# Substitutions in a nanobody designed against an Acidobacteriota response regulatory domain-containing protein

Target, a response regulatory domain-containing protein from Acidobacteriota (possibly one domain of it): MSTRPRRDRPLVLIVDDDLASRELLASYLEPEGYAVVIVSSGTAAIEEARRLLPDLVVTDVLMPGHGGLQTLFVLRNMPETSEIPAIVVSGISPRILDLMPAAAYLVKPVERQKFVETVLNCLNFPSAKKPDRLPH

Starting nanobody, numbered sequentially along the chain: QVQLVESGGGLVRTGGSLRLSCAASGSSTYGYLFKWYRQAPGLQREWIATIADEEILSYASSVEGRFTGSRENEETVYLYLNNLEPEDTAVYYCEVLDFDTFESYWGQGTQVTVSS

This is the structural model for those sequences.
């Protein structure tokens, strides 16, 4: 029995402080039949993830304050959200992402077909079944 | 390197209260996440609380409603242990996770003993 709500429409939480970016990603997902919730900060992402228990988090790395990596770090260290898979989207080199395991990593600008395929794979083959500790 | 100072343990009667503290010292741009664990003799270490900031707190069901975490500042957290029972007897550990490096550090533990 799953510890998260079972849904007919998978719920994706998009975390990005850039309006154009989050509108683009939402425009890729909504036609595919996903429910999408959008937040623009790490704090809001943590609050909504705890409240909604989404099936997937898609987060940008570079945000003021709690960035995407810090956001995932918090989620991974709370039992109620630690199993939620995450996709990290970044406009910077993948090498900075060596510090944080995630279900997938995508580099901006994100191509529609690659994004949709990545989301589908993460929803069908969740990578967060081990106890989630960030690299230490 | 991050160094930890845990304190506040002791001997208390059933129904009593204690305040544990955990203070991290080090240099961190993004700060620290704190977790509390306990370990009774012969048992596995049990997670009991996470304190990510002043308003982002999570508790194990075994202590929810009786234990309360709080964050004094970026480097110090407290765990208030209320309505203590003999089953709460354990060594209590603080784990500090550095947001800069994603590394964790552990304290030496502080003994809590609850007598009937």
């Amino acid at each position: 029995m799953s510890t998260r709500p079972r849904r007919d429409r998978p719920l994706v939480l998009i975390v990005d402080d850039d309006l154009a970016s989050r509108e683009l990603l939402a425009s890729y997902l909504e036609p595919e039949g996903y429910a999408v919730v959008i937040v623009s900060s790490g704090t809001a992402a943590i609050e909504e993830a705890r409240r909604l228990l989404p099936d997937l988090v898609v987060t940008d790395v570079l945000m003021p304050g709690h960035g995407g990596l810090q956001t995932l770090f918090v989620l991974r260290n709370m039992p109620e959200t630690s199993e939620i898979p995450a996709i990290v989207v970044s406009g910077i080199s993948p090498r900075i992402l060596d510090l944080m395991p995630a279900a997938a990593y995508l580099v901006k600008p994100v191509e529609r077909q690659k994004f949709v395929e990545t989301v589908l794979n993460c929803l069908n083959f969740p990578s967060a079944k081990k106890p989630d500790r960030l690299p230490h | 390197q991050v160094q930890l100072v845990e304190s506040g343990g002791g001997l208390v009667r059933t129904g009593g209260s204690l305040r544990l503290s955990c203070a991290a010292s080090g240099s961190s741009t993004y700060g620290y996440l704190f977790k509390w664990y306990r370990q009774a003799p012969g048992l596995q270490r049990e997670w009991i609380a996470t304190i990510a900031d002043e308003e982002i707190l999570s508790y194990a069901s075994s202590v929810e409603g009786r234990f309360t975490g709080s964050r004094e500042n970026e480097e110090t957290v407290y765990l208030y242990l209320n309505n203590l029972e003999p089953e709460d007897t354990a060594v209590y550990y603080c784990e500090v996770l550095d947001f800069d490096t994603f590394e964790s550090y552990w304290g030496q533990g502080t003994q809590v003993t609850v007598s009937s």

All structures and binding effects described here are computed predictions, not measurements.

## A52Y+L57I

This CDR2 mutant ranks far better than the starting design. Ala52 touches only target Val74, whereas Tyr52 also reaches Ile46 and hydrogen-bonds to Thr43 and Gln70. Ile57 preserves Leu57's backbone hydrogen bond to target Arg50. The tyrosine's reach is a plausible explanation, but neither substitution is tested alone. The mutant becomes the working design.

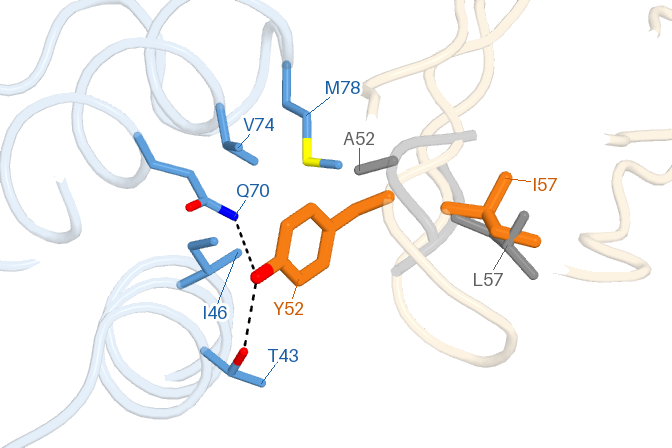
A52Y+L57I near target Thr43, Ile46, Gln70 and Val74, with old side chains in gray, new ones in orange and target residues in blue. Each close-up shows one of several predicted models, with close polar atoms joined by dashes; the discussion ignores those that don't recur across predictions.

## F102V

Predicted binding is much weaker with F102V. In CDR3, Phe102 lies against target His66, Leu69, Gln70 and Phe73, while valine retains only Phe73. The short side chain probably cannot span this surface, despite being hydrophobic. Phe102 stays.

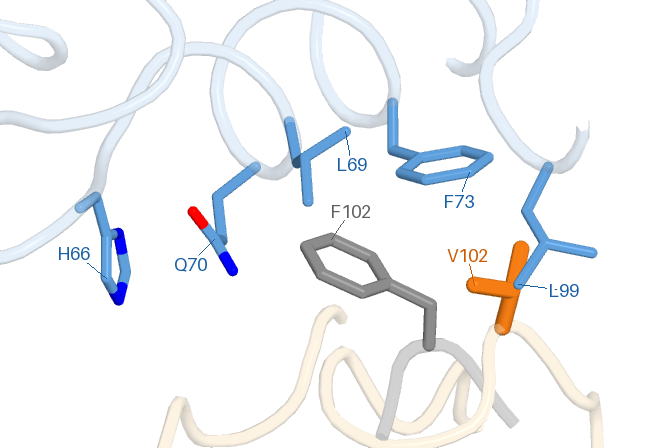
F102V beside target His66, Leu69, Gln70 and Phe73.

## Y30L+Y52R

The pair scores far below the working design, and the complex cannot be modelled reliably. Y30L replaces a CDR1 ring that touches target Gly65. Y52R may put a charge against the nonpolar target residues Ile46 and Val74, but either substitution could be responsible. Neither is kept.

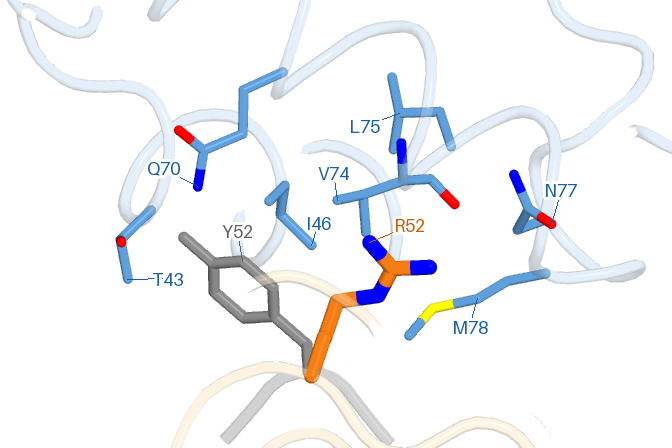
Y52R laid onto the earlier design's pose, near target Thr43, Ile46, Gln70 and Val74.

## Y30N

Y30N is predicted to be beneficial. The contact of Tyr30 with target Gly65 gives way to a backbone hydrogen bond between Asn30 and target His66. Binder Phe99 also gains contacts with His66 and Phe73 and a backbone hydrogen bond to Gln70. A small polar residue may let CDR1 and CDR3 settle more closely here. Asn30 is carried forward.

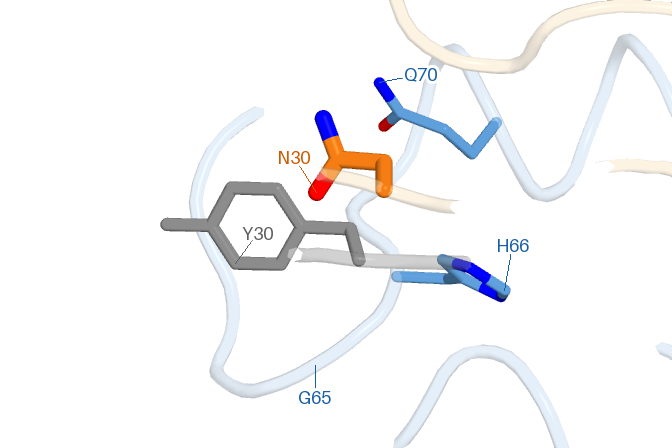
Y30N beside target Gly65, His66 and Gln70.

## I56H

This CDR2 substitution is predicted to be neutral. Ile56 rests against target Ile46, Glu47, Arg50 and Met78, and histidine keeps just Ile46 and Glu47. The partly polar surroundings may accommodate either side chain. With no clear advantage to histidine, Ile56 remains.

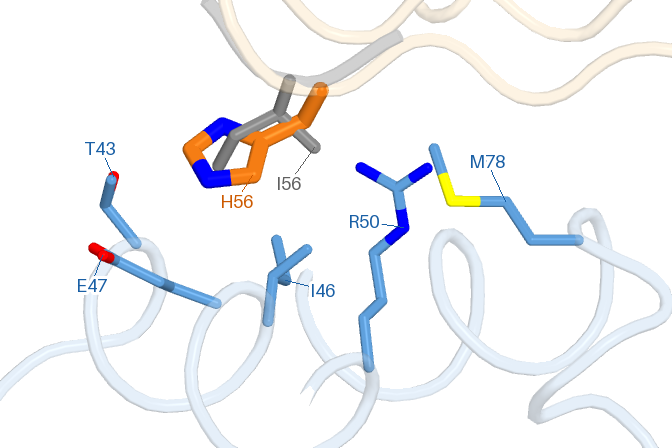
I56H near target Ile46, Glu47, Arg50 and Met78.

## F102L

F102L produces a large predicted loss. Phe102 now meets target Leu69, Gln70, Phe73 and Met100, of which leucine reaches only Phe73. Binder Phe99 also loses its contact with Phe73. Leucine is longer than valine, yet apparently no substitute for a broad, flat ring, and it is not adopted.

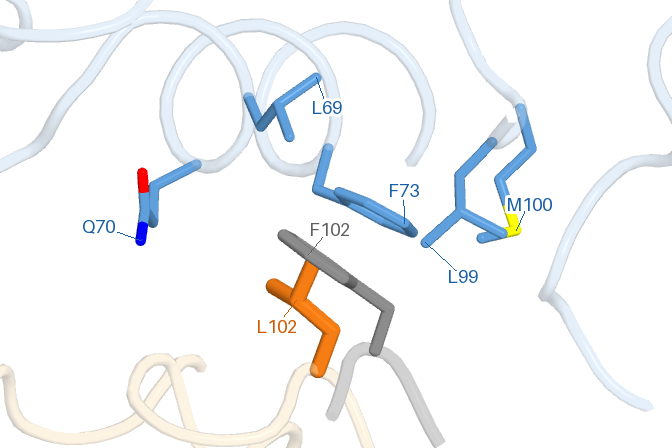
F102L among target Leu69, Gln70, Phe73 and Met100.

## F102A

The alanine mutant ranks far worse than the working design. Its methyl group still touches target Phe73, but the contacts with Leu69, Gln70 and Met100 disappear. Together with the valine and leucine mutants, this suggests that position 102 needs to cover the wider patch around Phe73. Phe102 is retained.

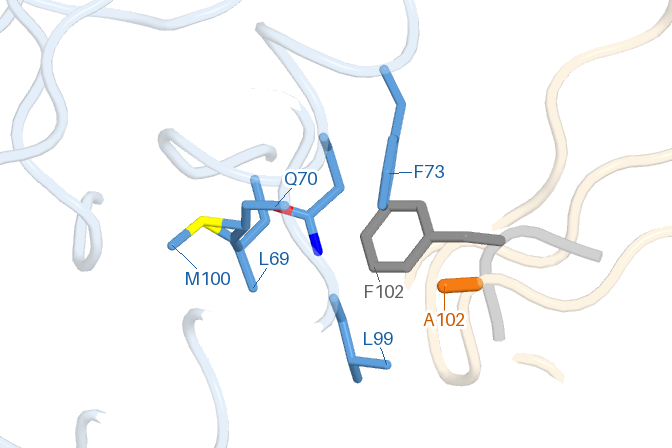
F102A with target Leu69, Gln70, Phe73 and Met100.

## F99L

With F99L in CDR3, the mutant scores above the working design. Leucine keeps the backbone hydrogen bond to target Gln70 and the contact with Phe73, but gives up the ring's packing against His66, Gln70 and Val74. Binder Asn30 now nestles against His66 and Gln70, so the smaller side chain may be making room for CDR1. Leu99 joins the working design.

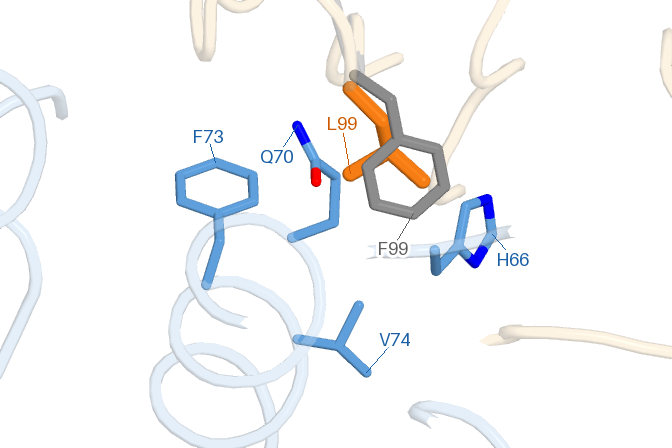
F99L near target His66, Gln70, Phe73 and Val74.

## L97F+T101Y

These CDR3 substitutions are together predicted to be deleterious. Phe97 touches target Phe73 just as Leu97 does, and neither threonine nor tyrosine at 101 engages the target consistently. Binder Leu33 gains a contact with Phe73, while Asn30 loses its packing against His66. The added rings reach no new target residue, but the contacts do not show which one causes the loss. Both are discarded.

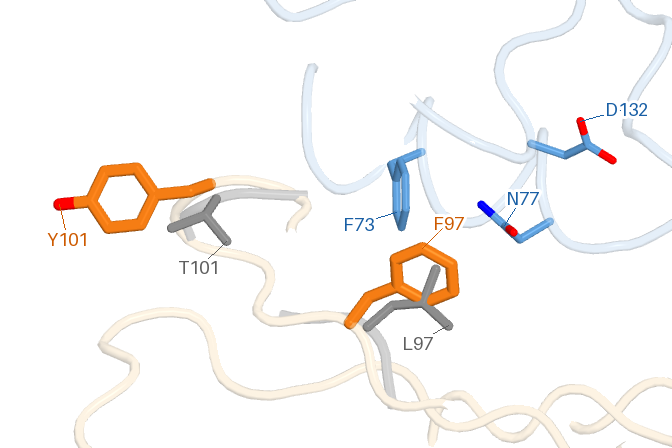
L97F+T101Y with target Phe73, Asn77 and Asp132.

## L99R+F102Y

A large predicted loss follows L99R+F102Y, with no dependable binding geometry. The substitutions add a charge and a hydroxyl group at positions that both contact target Phe73 in the working design. Either could disturb this largely nonpolar packing, and this mutant cannot separate them. The working design is unchanged.

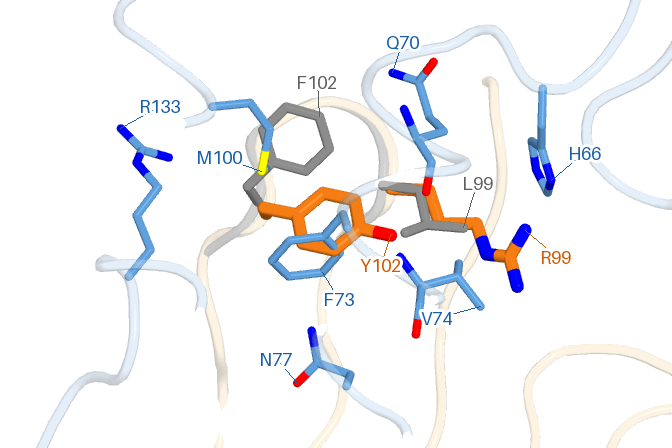
L99R+F102Y laid onto the earlier design's pose, near target Gln70, Phe73, Val74 and Met100.

## E54D

The E54D mutant scores far below the working design, and its placement on the target is uncertain. Glu54 in CDR2 has no persistent contact with the target, and aspartate keeps the charge while shortening the side chain. The contacts do not explain the result, although an effect on loop shape is possible. Glu54 stays.

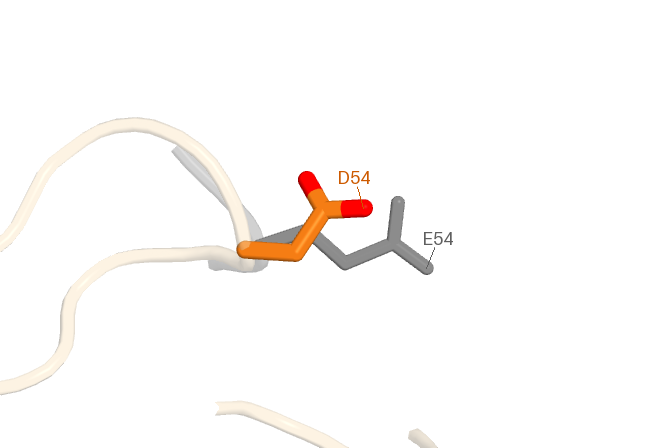
E54D laid onto the earlier design's pose, with no target residue close enough to be drawn.

## L99R

On its own, L99R ranks far worse and again yields no reliable model of the complex. Binder Leu99 sits against target Phe73, where a long, charged side chain may be hard to accommodate. This substitution is enough to account for the L99R+F102Y result, which therefore says little about Tyr102. Leucine is retained.

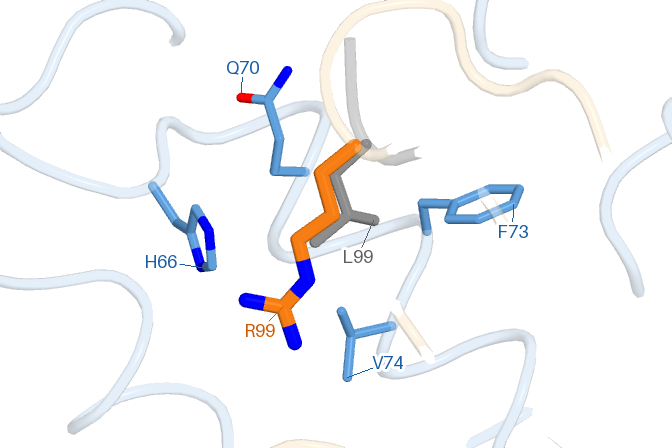
L99R laid onto the earlier design's pose, beside target His66, Gln70, Phe73 and Val74.

## L99V+F102Y

Predicted binding is much weaker for this pair. Binder Val99 touches target Gln70 and Val74, but loses the Phe73 contact and the backbone hydrogen bond to Gln70. Tyr102 keeps the phenylalanine's contacts, adds the target's own Leu99 and hydrogen-bonds to Gln70. Binder Asn30 rearranges its hydrogen bonding to His66 and loses contact with Gln70. The shorter, branched valine may seat the loop poorly, or the hydroxyl may be costly to bury. Their effects are not isolated, and neither is adopted.

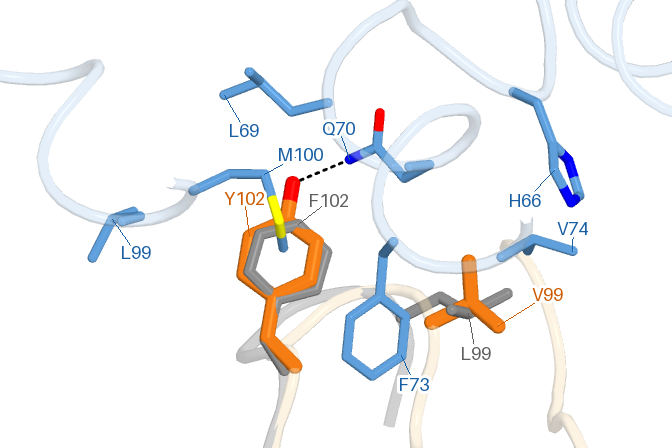
L99V+F102Y among target Leu69, Gln70, Phe73, Val74, Leu99 and Met100.

## E103K

This charge reversal in CDR3 ranks about level with the working design. Neither Glu103 nor Lys103 makes lasting contact with the target, which is consistent with charge mattering little here. Glu103 remains.

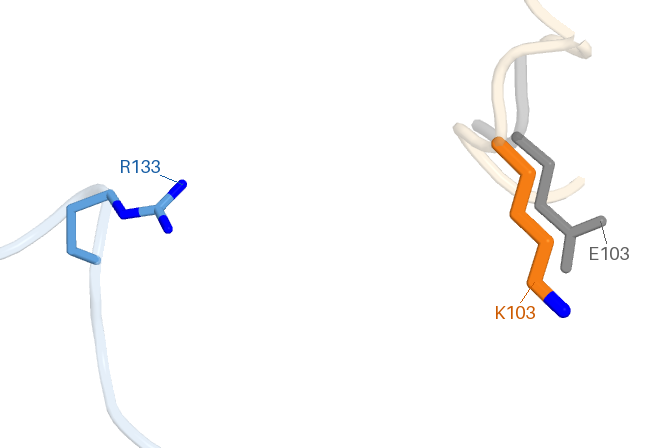
E103K with target Arg133.

## L33F

L33F in CDR1 brings no clear predicted gain or loss. Phenylalanine keeps leucine's contacts with target Val74 and Asn77 and extends to Phe73. Binder Leu99 gains contacts with His66 and Gln70, while Ser58 loses one with Met78. The site seems to accept either hydrophobic side chain, and Leu33 is kept.

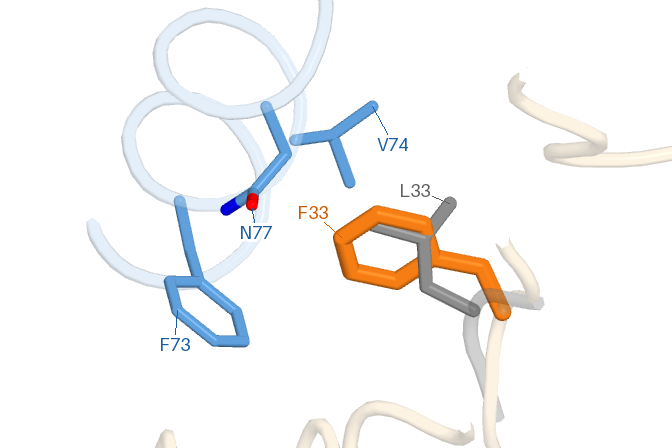
L33F beside target Phe73, Val74 and Asn77.

## Final design and target preferences

The best design overall carries Y30N+A52Y+L57I+F99L. It ranks far better than the starting design, and its interface is predicted with confidence.

Final sequence: QVQLVESGGGLVRTGGSLRLSCAASGSSTNGYLFKWYRQAPGLQREWIATIYDEEIISYASSVEGRFTGSRENEETVYLYLNNLEPEDTAVYYCEVLDLDTFESYWGQGTQVTVSS

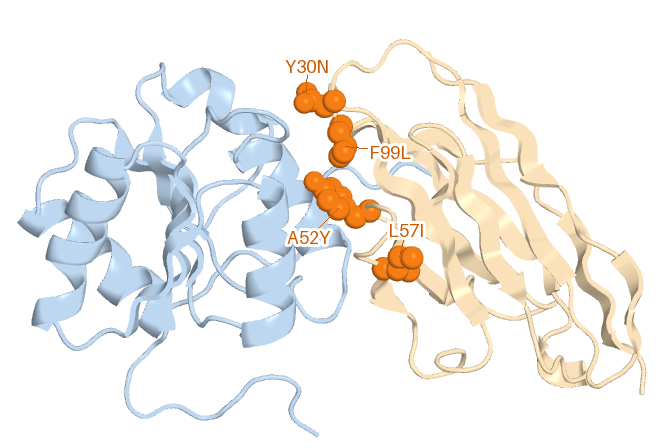
The whole final complex, with the target in pale blue, the binder in pale orange and side chains that differ from the start as orange spheres.

The predictions favor hydrophobic coverage of the target helix bearing Leu69, Gln70, Phe73 and Val74. Binder Phe102 spans Leu69, Gln70, Phe73 and Met100, while leucines at binder positions 97 and 99 also meet Phe73. Position 33 takes leucine or phenylalanine against Val74 and Asn77. Beside this core, the small polar Asn30 is preferred to tyrosine near target His66.

In CDR2, Tyr52, introduced together with Ile57, covers target Ile46 and Val74 and hydrogen-bonds to Thr43 and, in the final model, His66. Position 56 tolerates isoleucine or histidine. Other hydrogen bonds link binder Lys35 and Thr50 to Asn77, the Ile57 backbone to Arg50, and Ser58 to Glu80, while framework Trp47 rests against Pro79. The roles of Lys35, Trp47, Thr50 and Ser58 are untested by substitution.

The predictions disfavor smaller aliphatic residues at binder position 102, arginine at 99 and aspartate at 54, as well as the pairs Y30L+Y52R, L97F+T101Y and L99V+F102Y. Side-chain size appears to need matching to each site, with a full ring at 102 but the more compact leucine at 99.